Student: The target is a MliC family protein from an unclassified Pseudoalteromonas: MTKGLFLAIPAALILSACNELPKTQEGNAAINYHCDSGAVFSVRIDAESATLTLGLATHTLIGERAASGAKYSNEELTFWGKGDNSILMLNDETWQCQRSD

The starting antibody Fv, numbered sequentially along each chain, is: VH: EVQLVESGGGLVQPGGSLRLSCAASGFTFSDYQMNWVRQAPGKGLEWVGEIRDKFYRYTTHYAESVKGRFTISRDDSKNSLYLQMNSLKTEDTAVYYCARLGVNVYESPNEETYGGPWGQGTTVTVSS VL: DIVMTQTPLSLSVTPGQPASISCKSSQSFGNIFEGKNFNWVLQKPGQSPQRLIYELSNRVSGVPDRFSGSGSGTDFTLKISRVEAEDVGVYYCMQEISIITFGQGTKLEIK

The predicted pose of the binder on its target:
């Protein structure tokens, strides 16, 4: 996705702070989750692919069919986000996760 | 207010074709996947298919009962959803609803998001 | 495909009394979102359908608190603690895993 202006917060243009980003995110903002396993991760979605950061590792994921929300996977893990909830499947485990902040 | 309005229903012979339209207003149509659901006379609800939003490249999925005969499309610039029905059968006779059923991942949904809308329906009758 | 089986298919209730509608899926949803792909839809007489319960147990805006949803595994339940005349209609369970499927519907009437 690209919807109009790129670069949500140029330092020169946003005089005071970066805590008030434009409401119309250009579709690349990271979404943060915390899980019942205690893990935290972030995901950045770009249409047919997603980038998921878990600890120090970064994973590239490919979109999959889902009736609702967004589902992405590779050989190692599967992310499925729907509203404020998500799941992360890895190592034969399924973590139930909630969107943070 | 959030609305969906279907049109294009009518009487058609078996083997014929018909195109339904659904006009959306009151919400950012391009951000949402859309669905068609039908209800045969005196029967329950049957999902017909979906079309995803632009982030999913408008991919479509269909119920097996209509696959290969029906095609869902959309025009985000006109806030419109379409159902092209070909090779119609008598068992396709139903009221057809458009509905916003799924939620995205990049907005926090609430009770109003999940409560959004179904159209009033348009009737398709397939009869000799 | 996942089949959703509702019981009863018809229910006649004295006003003020509780009602309970069961929905059983052909496959377990227990590991996927802990059942949050499960919904209830109401179609009142002469009206279009509308979602009543989303994500297993949450009421859509404007739905009275006498409605509650619960369930796990393959077994899901909608309860109405005190049925009122406005509650008449057909109730459908709906799942949204890979595609959307509905139960056959339960017609609720006032006795």
């Amino acid at each position: 996705m690209t919807k109009g202006l790129f670069l949500a917060i140029p330092a020169a243009l946003i005089l005071s702070a970066c805590n008030e980003l434009p409401k119309t995110q250009e579709g690349n903002a990271a979404i943060n989750y915390h899980c019942d396993s205690g893990a935290v991760f972030s995901v950045r979605i770009d249409a047919e692919s997603a980038t998921l950061t878990l600890g120090l590792a970064t994973h590239t994921l490919i979109g999959e069919r889902a009736a609702s929300g967004a589902k992405y996977s590779n050989e190692e893990l599967t992310f499925w986000g729907k509203g404020d909830n998500s799941i992360l499947m890895l190592n034969d485990e399924t973590w139930q996760c909630q969107r943070s902040d | 207010e959030v609305q969906l309005v279907e049109s294009g229903g009518g009487l058609v012979q078996p083997g014929g074709s018909l195109r339904l339209s659904c006009a959306a207003s009151g919400f950012t149509f391009s951000d949402y996947q859309m669905n068609w659901v039908r209800q045969a006379p005196g029967k329950g609800l049957e999902w017909v298919g979906e079309i995803r939003d632009k982030f999913y490249r408008y991919t479509t999925h269909y119920a097996e009962s209509v696959k290969g005969r029906f095609t869902i499309s959309r025009d985000d610039s006109k806030n419109s959803l379409y159902l092209q029905m070909n090779s119609l059968k008598t068992e396709d006779t139903a009221v057809y609803y458009c509905a916003r059923l799924g939620v995205n991942v990049y907005e926090s949904p609430n009770e109003e998001t999940y409560g959004g809308p179904w159209g009033q329906g348009t009737t398709v009758t397939v009869s000799s | 495909d996942i089949v959703m089986t509702q019981t009863p298919l018809s229910l006649s209730v004295t006003p003020g009394q509780p009602a309970s509608i069961s929905c059983k899926s052909s496959q377990s949803f227990g590991n996927i979102f802990e059942g949050k792909n499960f919904n209830w839809v109401l179609q009142k007489p002469g009206q279009s359908p509308q979602r009543l319960i989303y994500e297993l147990s949450n009421r859509v805006s404007g739905v009275p608190d006498r409605f509650s949803g619960s369930g796990s595994g393959t077994d899901f339940t909608l309860k109405i603690s005190r049925v009122e005349a406005e509650d008449v209609g057909v109730y459908y369970c709906m799942q949204e895993i890979s595609i959307i499927t509905f139960g056959q519907g339960t017609k609720l009437e006032i006795k």

Tutor: All the structures and effects here come from computation, not from experiment.

Student: Is valine in place of VL Ile99 harmful or helpful to the complex?

Tutor: Neither; it is predicted to be roughly neutral. Both side chains only graze target Ala67 from CDR-L3, so one carbon less probably matters little. Although VH Tyr106 gains contacts with target Ile31 and Ile45, the start remains the running best.

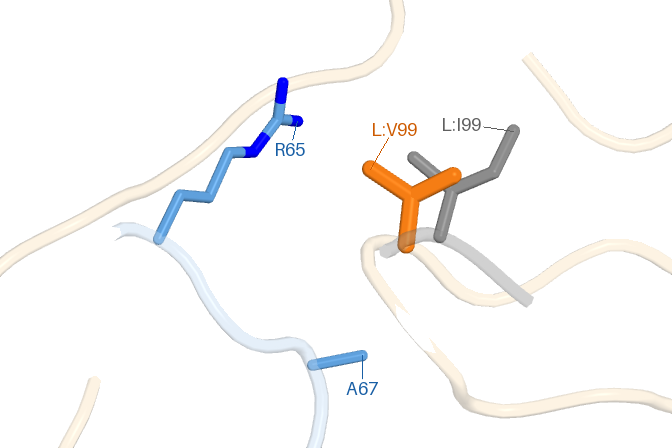
Valine (orange) in place of VL Ile99 (gray), with target Arg65 and Ala67 in blue. Here and below, any dashes link polar atoms that lie close in one sampled model; some don't hold up in repeat predictions, and the text doesn't count them.

Student: Up, down, or flat: how does phenylalanine in place of VH Tyr114 affect binding?

Tutor: Flat, by prediction. Neither ring makes a lasting target contact from this CDR-H3 position, so the hydroxyl seems dispensable in this design. Tyrosine stays.

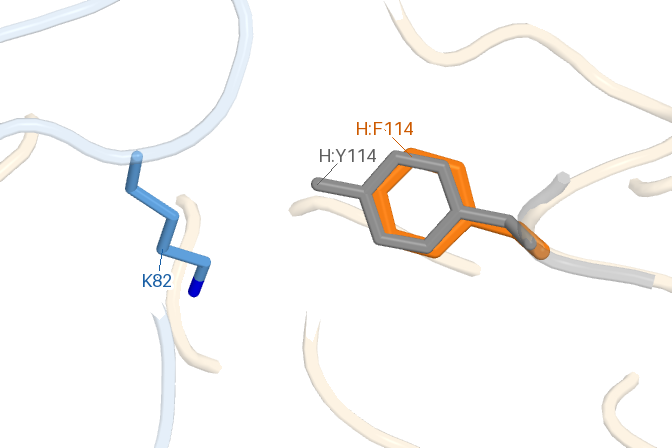
Phenylalanine in place of VH Tyr114, with target Lys82.

Student: Would lysine in place of VL Glu55 hurt the binder's grip?

Tutor: Yes, it is predicted to weaken binding greatly. The CDR-L2 glutamate hydrogen-bonds to target Asn85. The variant cannot be placed reliably on the target, so its contacts are unknown, though a positive charge near target Lys82 may be repelled. The edit is dropped.

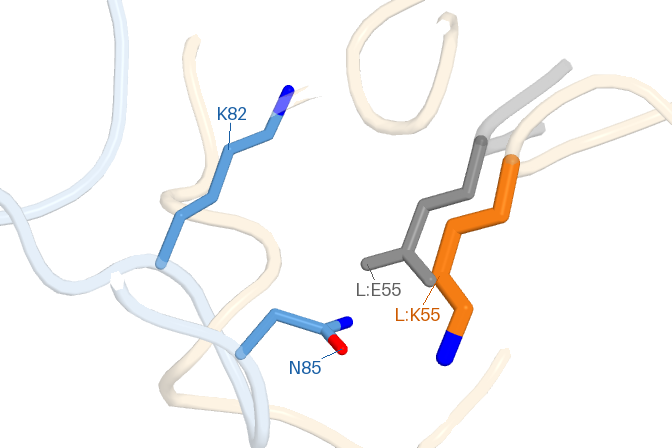
Lysine in place of VL Glu55, laid onto the earlier design's pose, with target Lys82 and Asn85.

Student: What happens to binding if we go with asparagine in place of VL Lys36?

Tutor: Predicted binding improves greatly, and this becomes the running best. In CDR-L1, the lysine's hydrogen bond to target Asn85 gives way to one from the asparagine's backbone to target Lys82. Elsewhere, VH Arg57 gains a salt bridge with target Asp46, VH Tyr106 engages target Ala29 and Ile31, and VL Glu34 no longer sits near the like-charged target Asp36. Removing a positive charge near target Lys82 may help the interface settle, but so many contacts shift that the cause is uncertain.

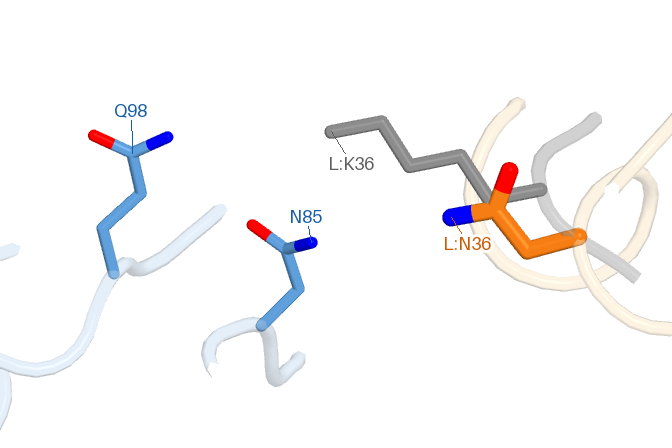
Asparagine in place of VL Lys36, with target Asn85 and Gln98.

Student: How does methionine in place of VL Glu34 change affinity?

Tutor: It probably lowers it, according to the prediction. The CDR-L1 glutamate lies against target Trp80, whereas methionine finds no stable partner. A more hydrophobic side chain presumably offers little unless it reaches a surface to cover. Glutamate stays.

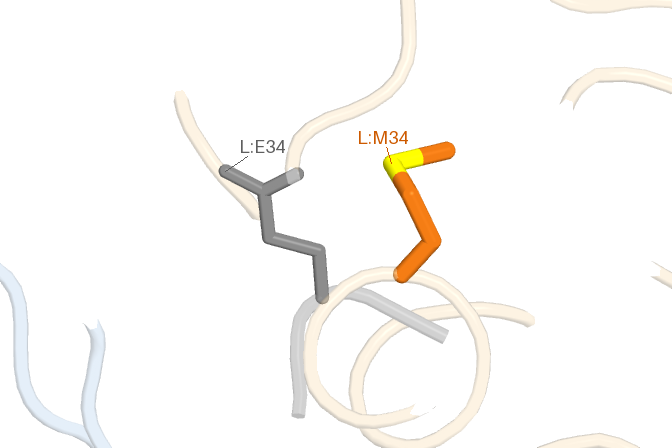
Methionine in place of VL Glu34, with the old binder laid onto the new pose and no target residue near enough to draw.

Student: Does serine in place of VH Pro109 retain, exceed, or fall short of the binding of the running best?

Tutor: It exceeds it in the model and is carried forward. Proline rests on target Gly83, while serine lies against target Asp84 and hydrogen-bonds to it through both backbone and side chain. Proline has neither a backbone NH nor a hydroxyl, which may be why serine pairs CDR-H3 better with this target loop.

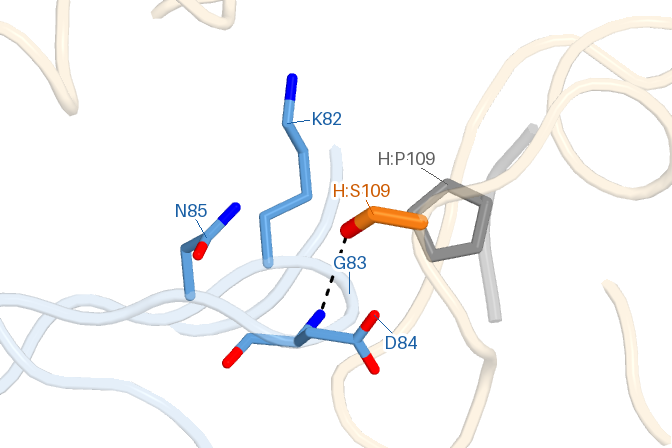
Serine in place of VH Pro109, with target Lys82, Gly83, Asp84 and Asn85.

Student: Is glutamate in place of VH Arg57 harmful or helpful?

Tutor: Harmful, as computed. Both residues touch target Ala47 from CDR-H2, but glutamate loses the salt bridge with target Asp46 and sits close to target Glu48. Repulsion from this acidic patch is a likely cause, and arginine stays.

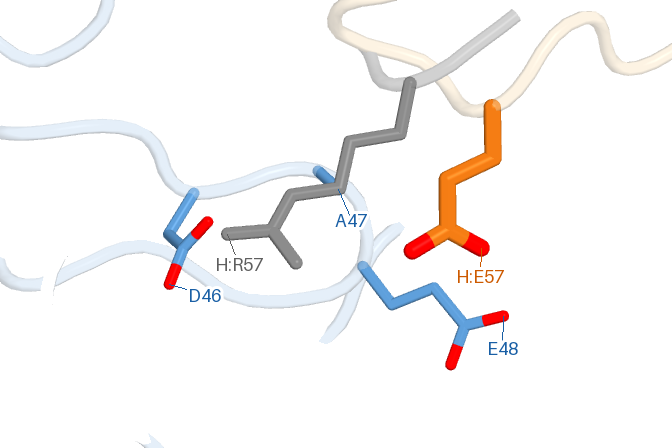
Glutamate in place of VH Arg57, with target Asp46, Ala47 and Glu48.

Student: Up, down, or flat: what does valine in place of VL Ile99 do on the current running best?

Tutor: Predicted binding is flat again. Either residue only brushes target Arg65 and Ala67, suggesting a peripheral position. The edit is not kept.

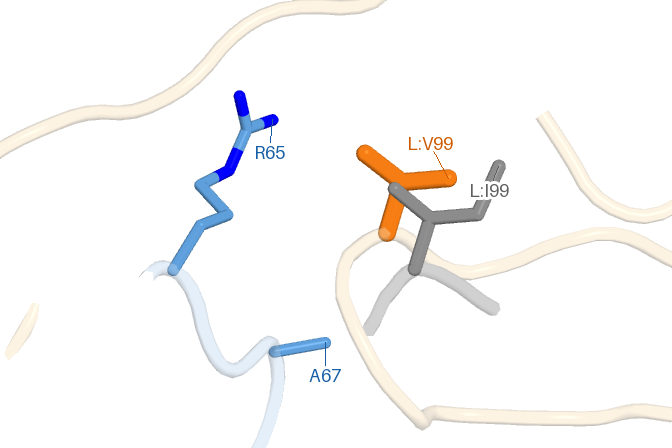
Valine in place of VL Ile99, with target Arg65 and Ala67.

Student: Would threonine in place of VH Phe55 hurt the grip?

Tutor: No, binding is expected to hold steady. The CDR-H2 ring only skims target Asn28, Ile45 and Ala47, and threonine settles against that same Asn28. A ring so loosely engaged seems to have little to lose. The running best is unchanged.

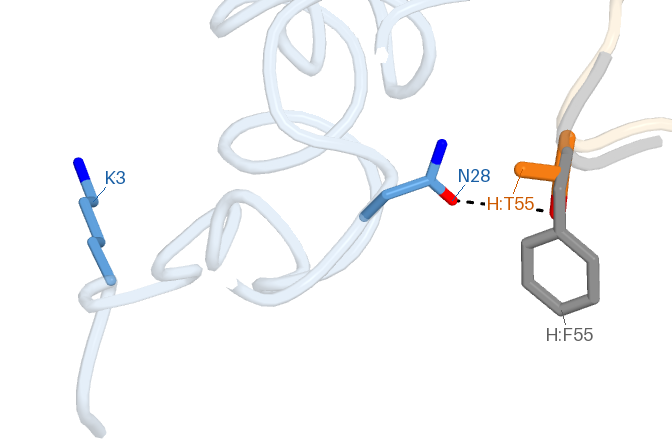
Threonine in place of VH Phe55, with target Lys3 and Asn28.

Student: What happens if we go with asparagine in place of VH Tyr106?

Tutor: Modelled binding gets weaker. The CDR-H3 tyrosine covers target Ala29 and Ile31 and hydrogen-bonds to the alanine's backbone. Asparagine makes only a glancing contact with target Arg99, and is probably too short and polar for that nonpolar patch. Tyrosine stays.

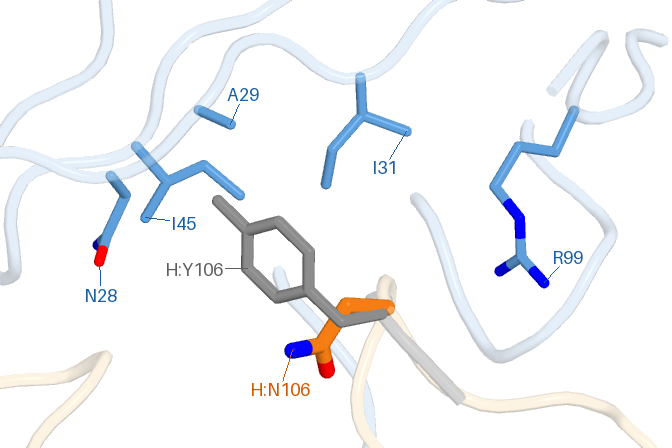
Asparagine in place of VH Tyr106, with target Asn28, Ala29, Ile31, Ile45 and Arg99.

Student: How does methionine in place of VL Phe33 change affinity?

Tutor: It raises predicted affinity, giving a new running best. Methionine keeps the ring's contacts from CDR-L1 to target Trp80, Asn85, Ser86 and Ile87, but lets go of target Gly81 and Lys82. VH Val103 and VH Tyr114 now press against that lysine, VL Asn36 loses its bond to it, and VL Ile32 reaches target Gln96. The flexible side chain may fill the patch while giving its neighbours room.

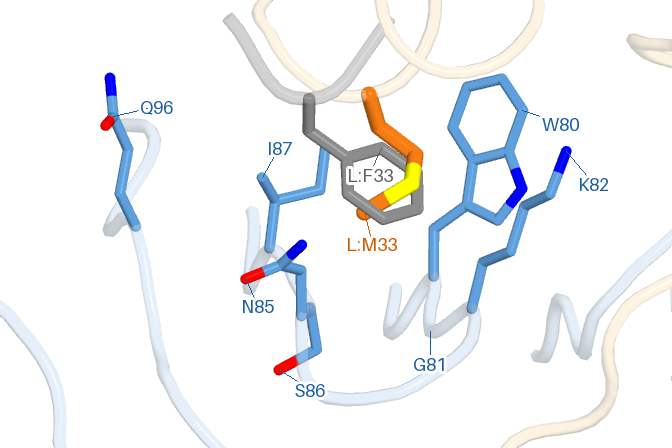
Methionine in place of VL Phe33, with target Trp80, Gly81, Lys82, Asn85, Ser86, Ile87 and Gln96.

Student: Does asparagine in place of VH Arg57 retain, exceed, or fall short of the running best's binding?

Tutor: It retains it in the prediction. The salt bridge with target Asp46 goes, leaving only faint contact with target Ala47 and Glu48. This suggests that glutamate's penalty here comes from its negative charge more than from the missing bridge. Arginine stays.

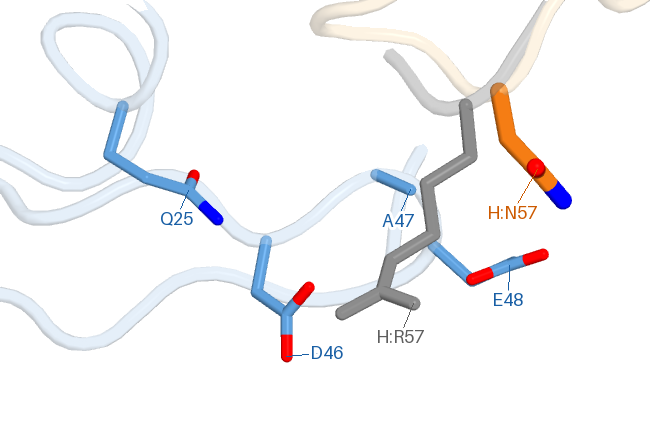
Asparagine in place of VH Arg57, with target Gln25, Asp46, Ala47 and Glu48.

Student: Is asparagine in place of VH Glu107 harmful or helpful?

Tutor: Harmful in the model, so it is dropped. The CDR-H3 glutamate's backbone hydrogen-bonds to target Arg99, while asparagine only brushes target Gly83, Asp84 and Arg99. Asparagine has the same backbone atoms, so the acidic side chain may help position the loop near the arginine.

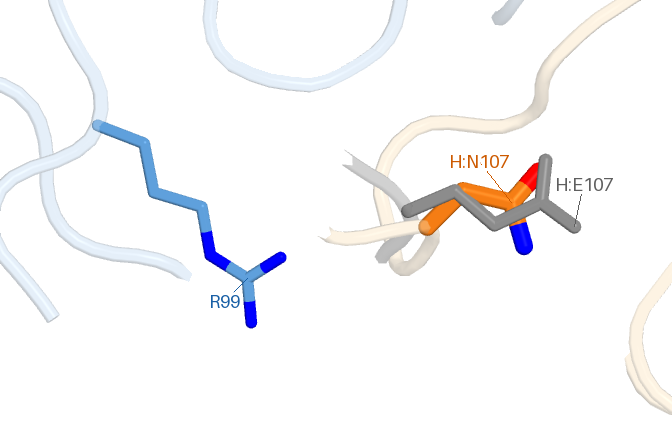
Asparagine in place of VH Glu107, with target Arg99.

Student: Up, down, or flat: how does glycine in place of VL Asn37 affect binding?

Tutor: Sharply down, by prediction. The CDR-L1 asparagine hydrogen-bonds to target Lys82, which glycine hardly reaches. Other residues pick up bonds to the lysine, but VL Ile97 loses its backbone bond to target Ala67. Glycine may loosen the loop as well as remove a well-placed partner. The edit is set aside.

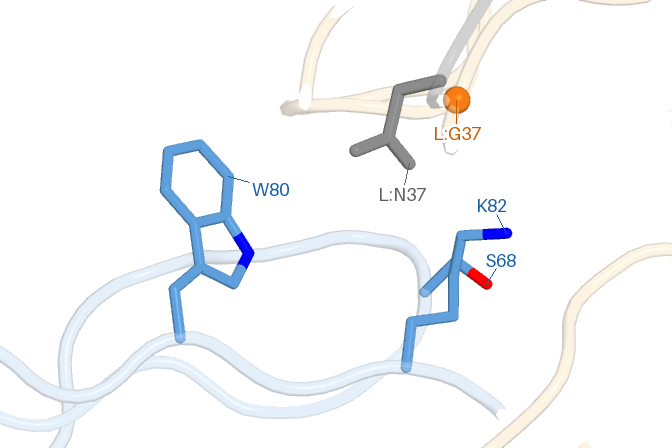
Glycine in place of VL Asn37, with target Ser68, Trp80 and Lys82.

Student: Would leucine in place of VL Asn37 hurt the grip?

Tutor: Yes, computed binding is far weaker. Leucine leans on target Trp80 instead of bonding to target Lys82, and nearby contacts rearrange. Since leucine is close to asparagine in size, it and glycine together point to the polar amide as what matters. Asparagine stays.

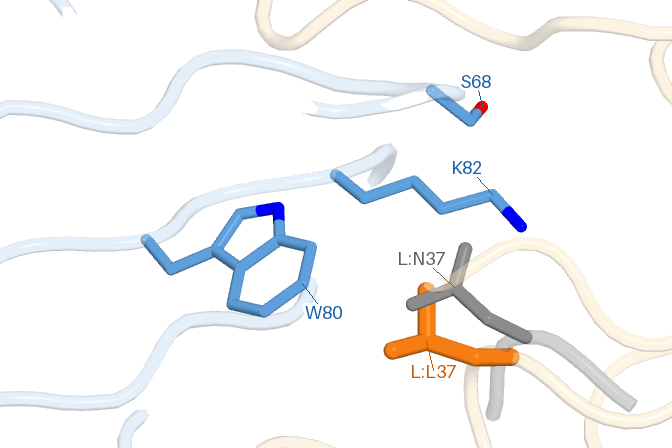
Leucine in place of VL Asn37, with target Ser68, Trp80 and Lys82.

Student: What happens if we go with isoleucine in place of VH Tyr114?

Tutor: Predicted binding gets weaker. Tyrosine now lies against target Lys82, whereas isoleucine holds no lasting contact, and VH Ser109 loses a backbone bond to target Asp84. Given the neutral phenylalanine step, the ring may be the useful part, although that comparison uses the starting design. Tyrosine stays.

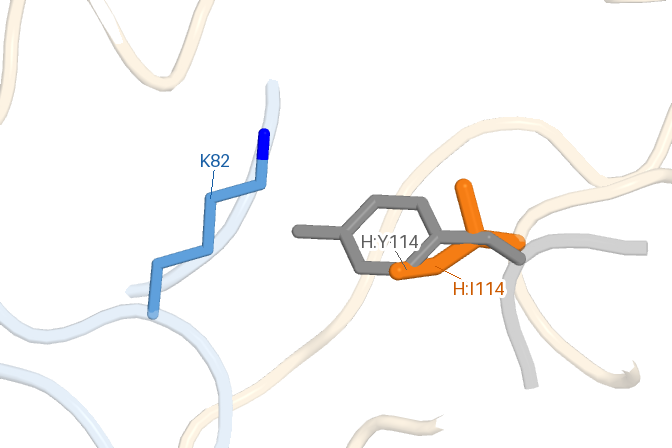
Isoleucine in place of VH Tyr114, with target Lys82.

Student: How does tryptophan in place of VH Tyr106 change affinity?

Tutor: It is expected to leave it about unchanged. Tryptophan trades tyrosine's contacts with target Ala29 and Ile31 for one with target Thr24. Unlike asparagine, a large ring can apparently find compensating contacts. The running best stands.

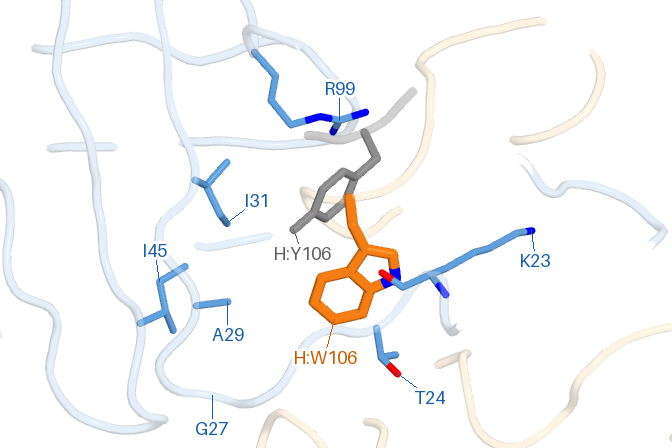
Tryptophan in place of VH Tyr106, with target residues including Thr24, Ala29 and Ile31.

Student: Does tryptophan in place of VL Ile97 retain, exceed, or fall short of the running best's binding?

Tutor: It falls far short in the prediction and is not kept. Both CDR-L3 residues touch target Trp80 and bond backbone to backbone with target Ala67. VL Glu34 loses target Trp80 and VL Ser98 loses target Arg65, perhaps through crowding, but the contacts do not explain so large a drop.

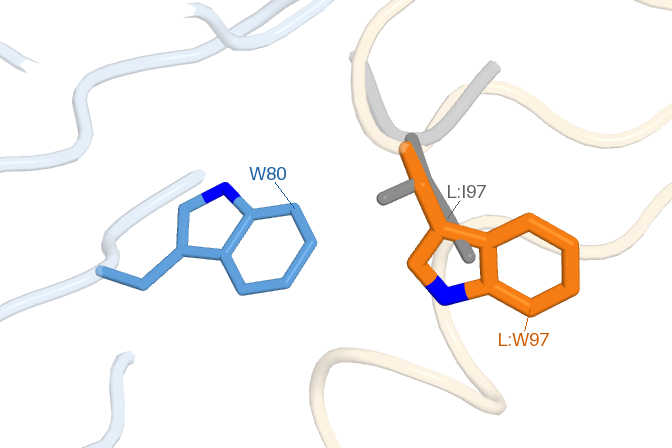
Tryptophan in place of VL Ile97, with target Trp80.

Student: Which design is best overall?

Tutor: The one with asparagine in place of VL Lys36, serine in place of VH Pro109 and methionine in place of VL Phe33. Its interface is modelled with confidence, and it is predicted to bind far better than the start.

Its sequence is: VH: EVQLVESGGGLVQPGGSLRLSCAASGFTFSDYQMNWVRQAPGKGLEWVGEIRDKFYRYTTHYAESVKGRFTISRDDSKNSLYLQMNSLKTEDTAVYYCARLGVNVYESSNEETYGGPWGQGTTVTVSS VL: DIVMTQTPLSLSVTPGQPASISCKSSQSFGNIMEGNNFNWVLQKPGQSPQRLIYELSNRVSGVPDRFSGSGSGTDFTLKISRVEAEDVGVYYCMQEISIITFGQGTKLEIK

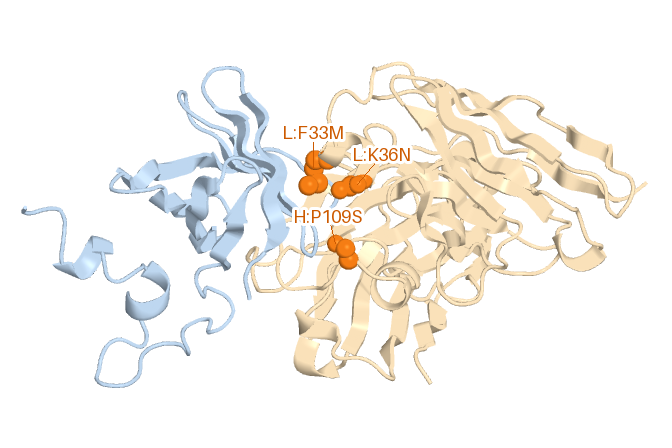
The final complex, with the target pale blue, the binder pale orange and the side chains that differ from the start as orange spheres.

Student: What does this target want from a binder?

Tutor: The predictions favor a close fit around the target stretch from Trp80 to Ile87. Target Lys82 takes a hydrogen bond from the amide of VL Asn37, a salt bridge from VL Glu96, and packing from VH Val103 and the ring of VH Tyr114. Nearby, they favor flexible methionine at VL 33, glutamate at VL 34, neutral asparagine at VL 36, and serine at VH 109 to bond with target Asp84.

Beyond that stretch, they favor a large aromatic at VH 106, where tyrosine joins VH Val105 on target Ile31, and glutamate at VH 107 beside target Arg99. VH Arg52, VL Ile97 and VL Ser98 hold the backbone of the target loop from Ala66 to Gly69.

They disfavor lysine at VL 36 or VL 55, glutamate at VH 57 beside the target's acidic patch, loss of the amide at VL 37, and tryptophan's bulk at VL 97. Valine at VL 99, threonine at VH 55 and asparagine at VH 57 make little predicted difference.